Side-chain edits in a nanobody modelled against an MPN domain-containing protein

The starting design is a 126-residue nanobody that sits on its target, an MPN domain-containing protein from unclassified Nitrospirota, mainly through CDR2 and CDR3. All structures and outcomes described here are computational predictions, untested by experiment.

Target sequence: MFFFSRKSQIIIPDYLYDQMMDHARDEYPNECYGVLVGNPMNKIVFEVNRIYNLENDRTVDRYSFNPQELKLIQHTAKIQSLDILGFYHSHPDRGDKPSGYDREAAYPGYSYIIISINKEKKISAKSWSFSSEKEPFKEDEITVRKQKT

Starting nanobody sequence: QVQLVESGGGLVQAGGSLRLSCAVSGRTLSTTDVGWFRQAPGKEREFVATILSILDLTLYADSVKGRFTISRDTAKNMVFLQMNSLKIEDTALYYCAVARGGFGGRYGRPSSYAYWGQGTQVTVSS

Co-folded model of the target and the binder:
């Protein structure tokens, strides 16, 4: 009896989870994007940052974010002994499963939270990750924790 | 403008090692993603490895994981590919390439790269 293979997880305080959901509502029917920063050892999210997709020109990659902004977010996180844990984006009027494009644009080892929102304001979210180039996305566990007052 | 010059290719026996170099000019590596690709005769250009300027991320094709190591020297503006435990199947023309701008590109696709070197030949013999 050796290792139990753990399902990957990401732990999000409820007020940060709500901030992501609010971002998706604020941008509906457009896609919204963001970065999750937290403790890489225990996967607890400490901060979410809204980011802007530069994909105004549809002749480039769909997730063309400002690399200077991402570099600043990562640098600031590392000063606090934190790191980027993953990313989120919304699927207006689509499901919470990744597209083929989402898989091709993703990096291994990060959590990708996909937020589904529709015109009736029904909202759901799932987290996805993979560990190697040949693997498909696999669903992770999202744990939403109530923050103490 | 942006130029890439590969070097270090050659003939090597199976099981041997080789180190490729890519000199980059016209861009600083602190803000530039660089990939290595290879092309064997009659085949399409194939992803080998990428080193990203952010996230401190190095990415490898499954066929080379554990054998190849990508690295960079930002002061010399050079990227390296250390190739160990070489196999006959590693025989190819090896290219380095600079990614198009923006984060979130598909690193395993040649179309995600804007500038390419001329390539350096690696031939692995039995």
């Amino acid at each position: 009896m050796f290792f139990f293979s753990r399902k990957s997880q990401i732990i999000i305080p409820d007020y940060l989870y709500d901030q992501m959901m609010d971002h998706a509502r604020d941008e509906y029917p457009n896609e919204c994007y963001g970065v999750l920063v937290g403790n890489p050892m225990n996967k607890i999210v400490f901060e979410v940052n809204r980011i802007y997709n530069l994909e105004n020109d549809r002749t480039v990659d769909r997730y063309s974010f400002n690399p200077q902004e991402l570099k600043l977010i990562q640098h600031t996180a590392k000063i606090q002994s934190l790191d980027i844990l993953g990313f989120y984006h919304s699927h207006p009027d689509r499901g919470d499963k990744p597209s083929g494009y989402d898989r091709e644009a993703a990096y291994p080892g990060y959590s990708y939270i996909i937020i589904s929102i529709n015109k009736e304001k029904k909202i759901s979210a799932k987290s996805w990750s993979f560990s190697s180039e040949k693997e498909p996305f696999k669903e992770d566990e999202i744990t939403v924790r109530k923050q103490k007052t | 403008q942006v130029q890439l010059v590969e070097s270090g290719g050659g003939l090597v026996q199976a099981g041997g090692s080789l180190r490729l170099s890519c000199a980059v000019s016209g861009r600083t590596l602190s803000t530039t993603d660089v990939g290595w690709f290879r092309q064997a005769p009659g085949k399409e250009r194939e992803f080998v490895a990428t080193i990203l300027s952010i996230l401190d991320l190095t990415l490898y094709a499954d066929s080379v994981k554990g054998r190849f190591t990508i690295s960079r020297d930002t002061a010399k503006n050079m990227v390296f590919l250390q190739m160990n435990s070489l196999k006959i199947e590693d025989t190819a023309l090896y290219y380095c390439a600079v990614a198009r701008g923006g984060f979130g590109g598909r690193y395993g696709r040649p179309s995600s790269y804007a500038y390419w070197g001329q390539g350096t030949q690696v031939t692995v013999s039995s």

Numbering runs sequentially along each chain and follows no antibody scheme. CDR2 lies between the target helix bearing Leu70, Lys71, Gln74 and Lys78 and the target loop bearing Tyr107, Pro108 and Tyr110. CDR3 reaches target Phe65 and Phe87, a second helix bearing Tyr101 and Glu104, and Glu133. Each variant is made from and compared with the template, meaning the best design so far.

The first variant, p.Leu55Tyr, replaces a CDR2 leucine that packs against target Tyr107 and Tyr110 and shares a backbone hydrogen bond with target Gln74. Modelling suggests that the binder loses affinity, and the template stands. No reliable pose emerges, so new contacts cannot be assigned; a large ring with a hydroxyl group may fit this site poorly.

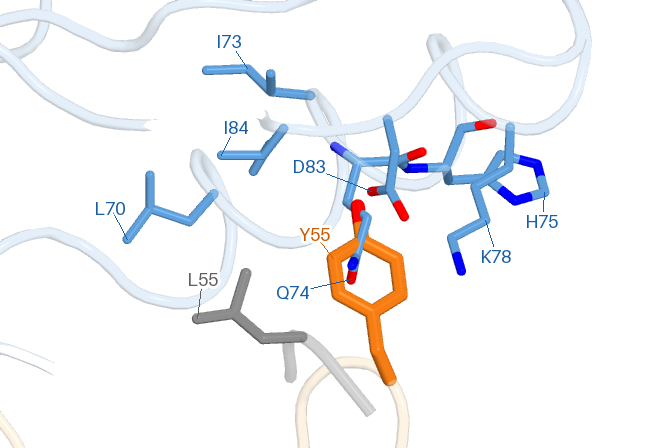
The p.Leu55Tyr variant laid onto the template's pose near target Leu70, Gln74, Lys78 and Ile84, with the old side chain gray, the new one orange and target residues blue. Throughout, dashed lines are the polar contacts of just the one model drawn; only those that persist from model to model count as bonds in the text.

In CDR3, p.Arg106Pro removes an arginine that rests on target Tyr101 and Glu104 and forms a salt bridge with the latter. Following this edit, the complex shows greatly improved predicted binding, and the variant becomes the template. Proline keeps the packing and adds target Ala105, while binder Thr31 meets target Gln68. Its ring may stiffen this glycine-rich loop in a suitable shape, outweighing the lost salt bridge.

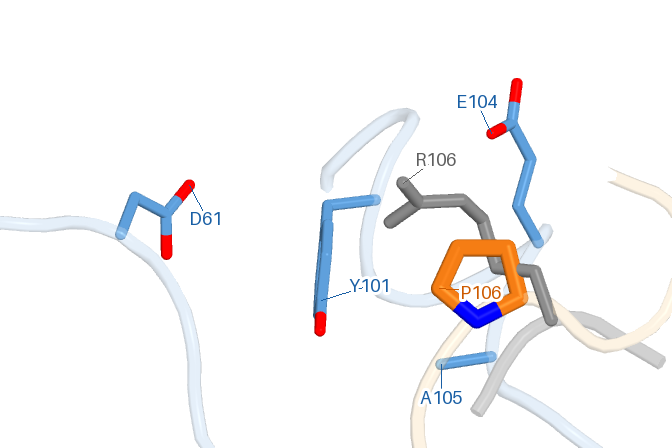
The p.Arg106Pro edit with target Tyr101, Glu104 and Ala105.

The edit p.Ile54Tyr alters a CDR2 residue lying against target Leu70 and Lys71. Predicted binding after this edit is sharply reduced, and the template is kept. The variant finds no dependable placement, perhaps because the helix face leaves too little room for tyrosine.

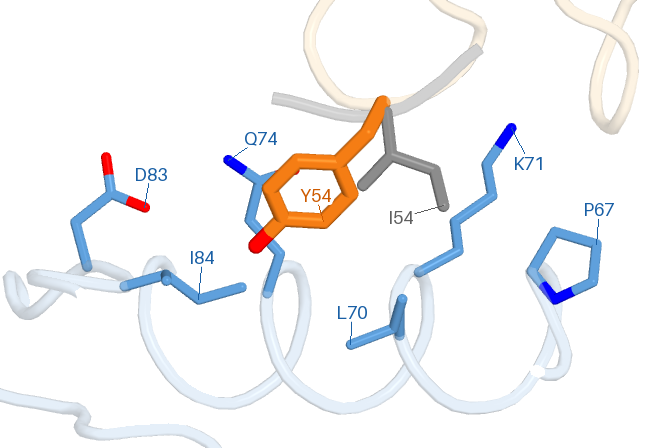
The p.Ile54Tyr variant laid onto the template's pose near target Pro67, Leu70 and Lys71.

With p.Gly104Tyr, a side chain is added to a CDR3 glycine that only grazes target Tyr107. Modelling indicates a loss of affinity, so the edit is dropped. The ring reaches target Tyr63, Phe65, Ala105 and Tyr112, but binder Ser30 loses its backbone hydrogen bond with target Lys71, and binder Thr31 leaves target Gln68. Accommodating a side chain here probably shifts the binder at the expense of CDR1.

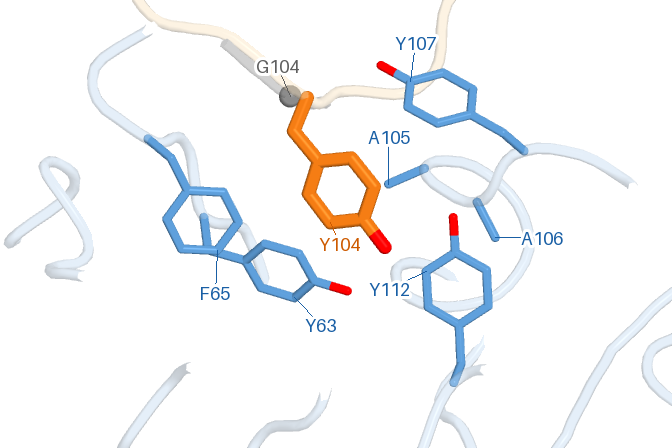
The p.Gly104Tyr edit among target Tyr63, Phe65, Ala105 and Tyr112.

The variant p.Leu55Phe revisits the leucine that contacts target Gln74, Tyr107 and Tyr110. The modelled complex shows impaired binding, and leucine stays. Phenylalanine packs against target Gln74, Ile84, Phe87 and Tyr110, but the backbone hydrogen bond and the target Tyr107 contact disappear, as does the salt bridge from binder Asp56 to target Lys78. Even without a hydroxyl, a ring seems to displace CDR2.

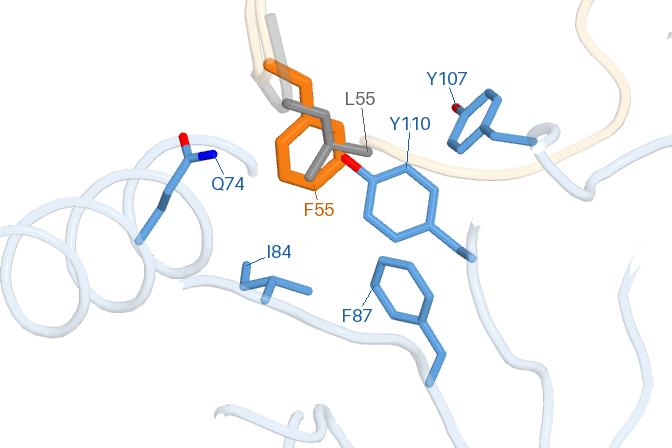
The p.Leu55Phe edit among target Gln74, Ile84, Phe87 and Tyr110.

At the same position, p.Leu55Asn puts an amide in place of the leucine that rests on target Tyr107 and Tyr110. Binding is predicted to be much reduced, leaving the template as it is. No trustworthy pose results. Asparagine is close to leucine in size but polar, so this site appears to need hydrophobic character as well as the proper shape.

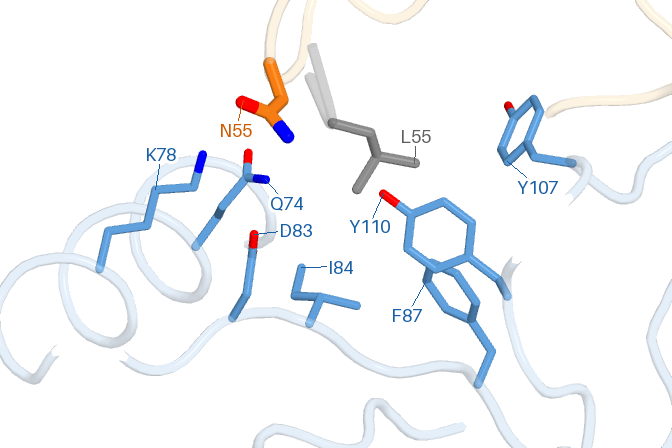
The p.Leu55Asn variant laid onto the template's pose near target Gln74, Ile84, Tyr107 and Tyr110.

The edit p.Gly104Lys gives a long, charged side chain to the glycine that brushes target Tyr107. Modelling suggests that the binder loses much of its affinity, and glycine is retained. The binding mode becomes uncertain. Together with the tyrosine variant, this implies a need for glycine's small size or backbone freedom, with burial of a charge a possible further cost.

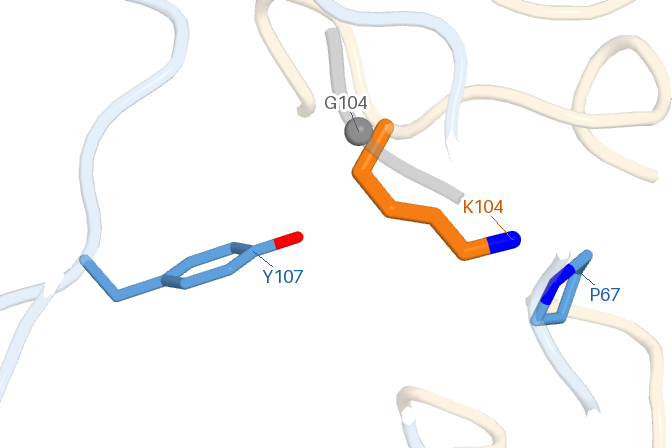
The p.Gly104Lys edit with target Pro67 and Tyr107.

In p.Tyr107Ser, the binder gives up its own Tyr107, a CDR3 residue that packs against target Tyr107 and Glu133 and hydrogen-bonds to that glutamate. The complex shows severely impaired predicted binding, and the template stands. The model cannot place the variant with confidence. Serine keeps a hydroxyl but probably lacks the reach and surface to replace the ring.

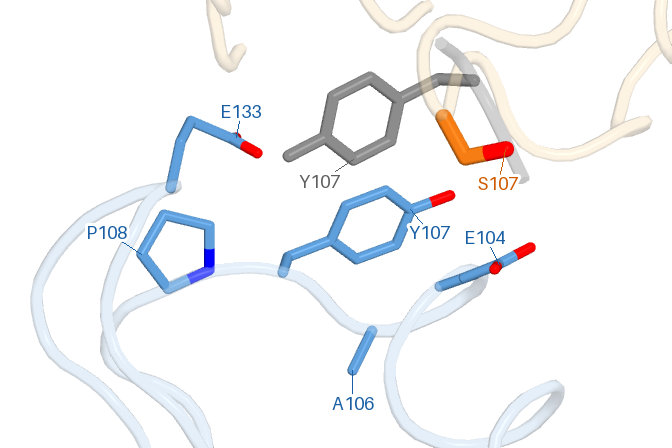
The p.Tyr107Ser variant laid onto the template's pose near target Tyr107, Pro108 and Glu133.

The variant p.Gly105Tyr changes a CDR3 glycine in faint contact with target Tyr101 and Ala105. Predicted binding after this edit is improved, and the variant becomes the template. The tyrosine itself only skims target Tyr101, Glu104 and Ala105. Elsewhere, binder Leu55 gains target Leu70 and framework Asp62 hydrogen-bonds to the backbone of target Glu133 and Lys134, although binder Thr31 leaves target Gln68. The ring's own contacts hardly explain the gain, which may come from a resettled binder.

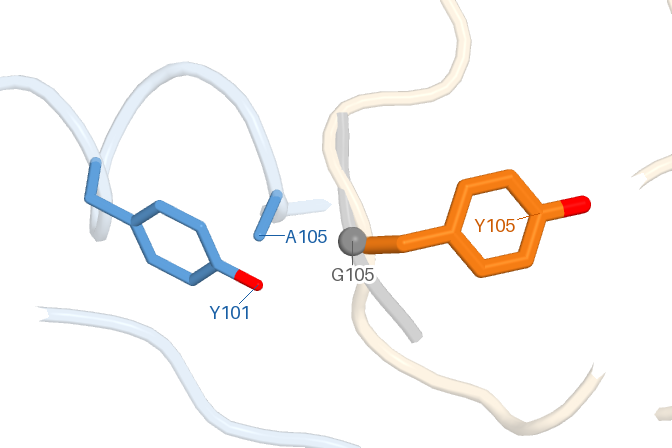
The p.Gly105Tyr edit with target Tyr101 and Ala105.

The edit p.Phe103Asp replaces a CDR3 phenylalanine that nestles among target Phe65, Leu70 and Phe87 and makes a backbone-to-backbone hydrogen bond with Phe65. Modelling points to a large loss of affinity, so the edit is not kept. No credible pose remains. A carboxylate would be costly to bury in this hydrophobic pocket and would fill little of it.

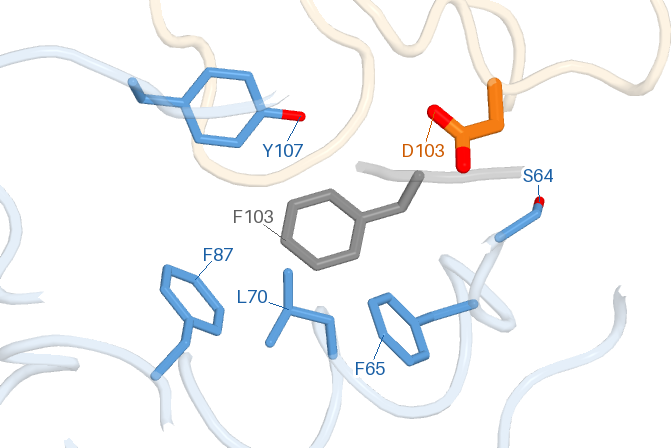
The p.Phe103Asp variant laid onto the template's pose near target Phe65, Leu70 and Phe87.

With p.Phe103Met, the same ring, seated against target Phe65, Leu70 and Phe87, gives way to a flexible nonpolar chain. The complex shows impaired predicted binding, and phenylalanine stays. Methionine preserves the backbone hydrogen bond and touches target Phe65, Pro67, Leu70 and Tyr107, but misses Phe87, while binder Leu55 loses target Leu70. Hydrophobicity seems to hold the pose, but the ring apparently fills the pocket better.

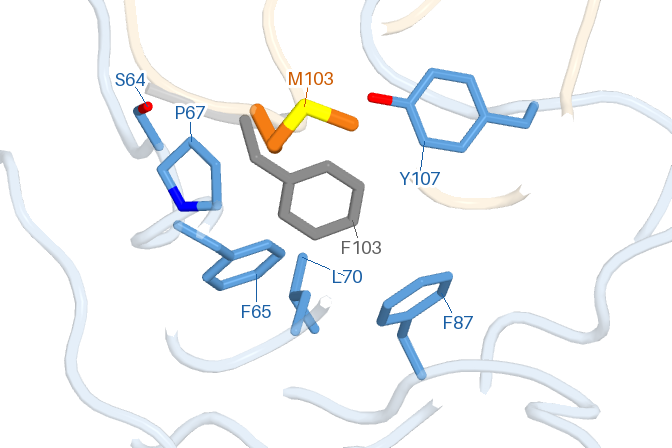
The p.Phe103Met edit among target Phe65, Pro67, Leu70, Phe87 and Tyr107.

The variant p.Gly108Arg alters a CDR3 glycine that has no consistent contact with the target. Binding is predicted to improve, and this variant becomes the template. Arginine forms a salt bridge with target Glu133, whose backbone no longer hydrogen-bonds to binder Asp62. The new charge pair probably outweighs both that loss and the nearby positive charge of target Arg103.

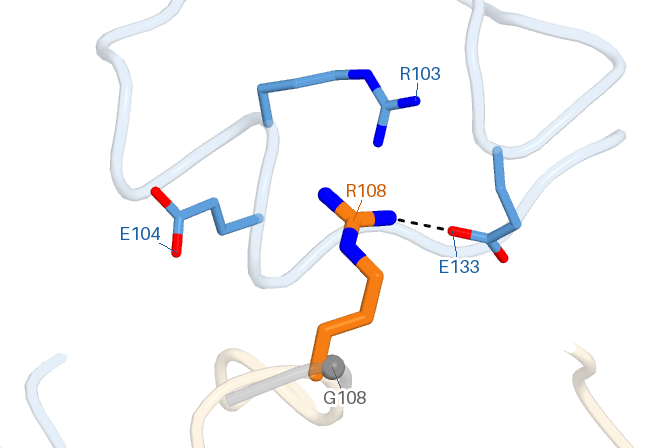
The p.Gly108Arg edit with target Arg103, Glu104 and Glu133.

The edit p.Ile54Ala shortens the isoleucine that now touches target Pro67, Leu70 and Lys71. Modelling suggests that the binder retains about the same affinity, and the template is unchanged. Alanine keeps only the Pro67 contact, which binder Phe103 loses. Given the tyrosine result, this position seems more sensitive to excess bulk than to lost packing.

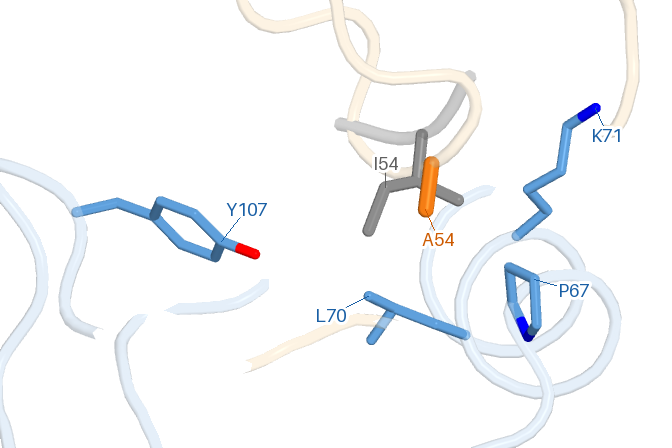
The p.Ile54Ala edit with target Pro67, Leu70 and Lys71.

In p.Arg109Trp, a CDR3 arginine salt-bridged to target Glu104 becomes aromatic. The complex shows essentially unchanged predicted binding, so arginine stays. Tryptophan packs against target Tyr101 and Glu104 and hydrogen-bonds to the glutamate, which now pairs with binder Arg108. These interactions plausibly make up for the original salt bridge.

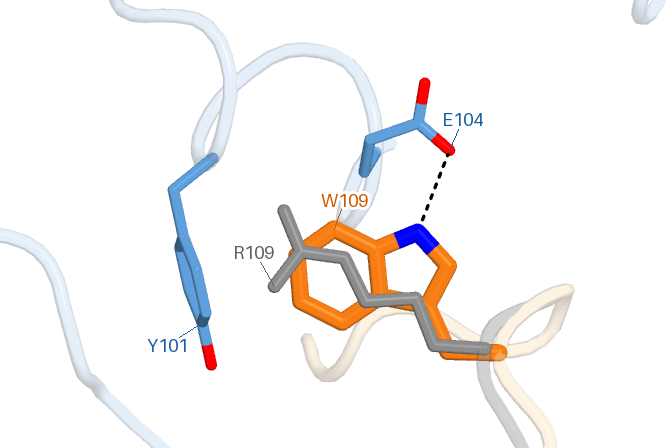
The p.Arg109Trp edit with target Tyr101 and Glu104.

The variant p.Arg100Tyr exchanges a CDR3 arginine that leans on target Val60. Predicted binding after this edit is about the same, and the template is kept. Tyrosine makes the same contact, suggesting that it depends on nonpolar surface more than on charge.

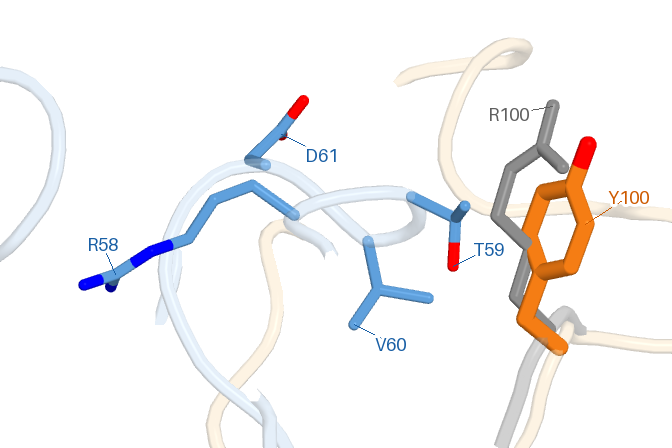
The p.Arg100Tyr edit with target Arg58, Val60 and Asp61.

The edit p.Tyr105Ile replaces the introduced tyrosine, which lightly touches target Asp61, Tyr101, Glu104 and Ala105. Modelling suggests that affinity falls, and tyrosine is retained. Isoleucine grazes target Tyr63, Ser64, Tyr101 and Ala105. Binder Phe103 gains target Tyr107 but loses Asn66, and binder Pro106 gains target Ala105. Binder Leu55 leaves target Leu70, and binder Gly104 loses its backbone hydrogen bond with target Tyr107. A β-branched residue may shape the loop less favorably than tyrosine.

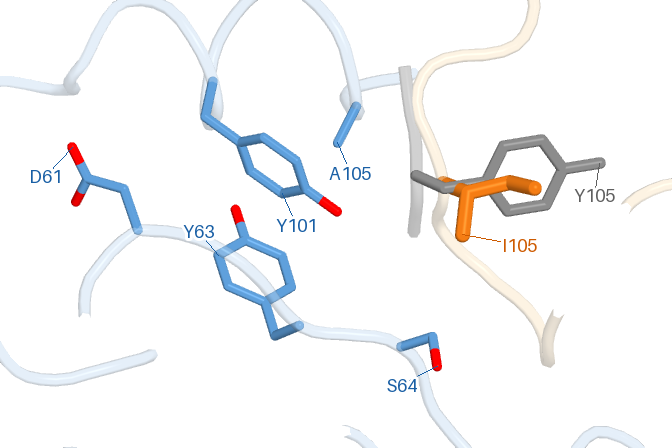
The p.Tyr105Ile edit among target Tyr63, Ser64, Tyr101 and Ala105.

The best design overall carries p.Gly105Tyr, p.Arg106Pro and p.Gly108Arg. Its predicted binding is far better than that of the starting design, although the modelled interface is only moderately confident.

Final nanobody sequence: QVQLVESGGGLVQAGGSLRLSCAVSGRTLSTTDVGWFRQAPGKEREFVATILSILDLTLYADSVKGRFTISRDTAKNMVFLQMNSLKIEDTALYYCAVARGGFGYPYRRPSSYAYWGQGTQVTVSS

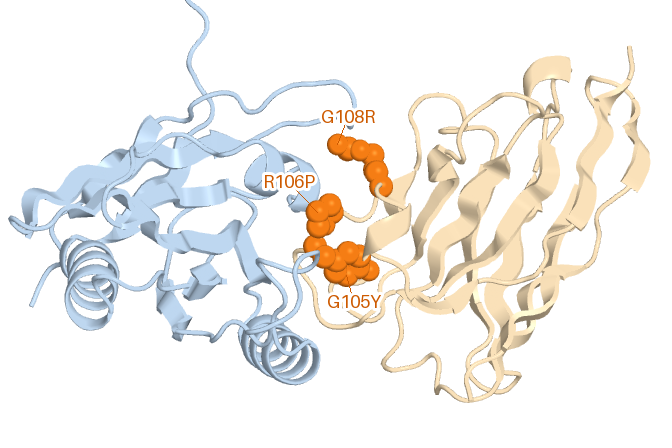
The whole final complex, with the target pale blue, the binder pale orange and side chains that differ from the start as orange spheres.

For this target, the predictions favor an interface carried by binder Phe103, Leu55 and Tyr107. Position 103 needs a hydrophobic side chain, preferably a ring, for the pocket of target Phe65, Leu70 and Phe87. Position 55 suits leucine, against target Leu70, Tyr107 and Tyr110, and position 107 suits a tyrosine that both packs and hydrogen-bonds to target Glu133. Around these, the predictions favor glycine at binder position 104, tyrosine at 105, proline at 106 against target Tyr101 and Glu104, and arginine at 108 facing target Glu133. The binder tolerates alanine at 54, tyrosine at 100 and tryptophan at 109. The predictions argue against tyrosine at 54, rings or a polar amide at 55, negative charge at 103, large side chains at 104, isoleucine at 105 and a short polar residue at 107.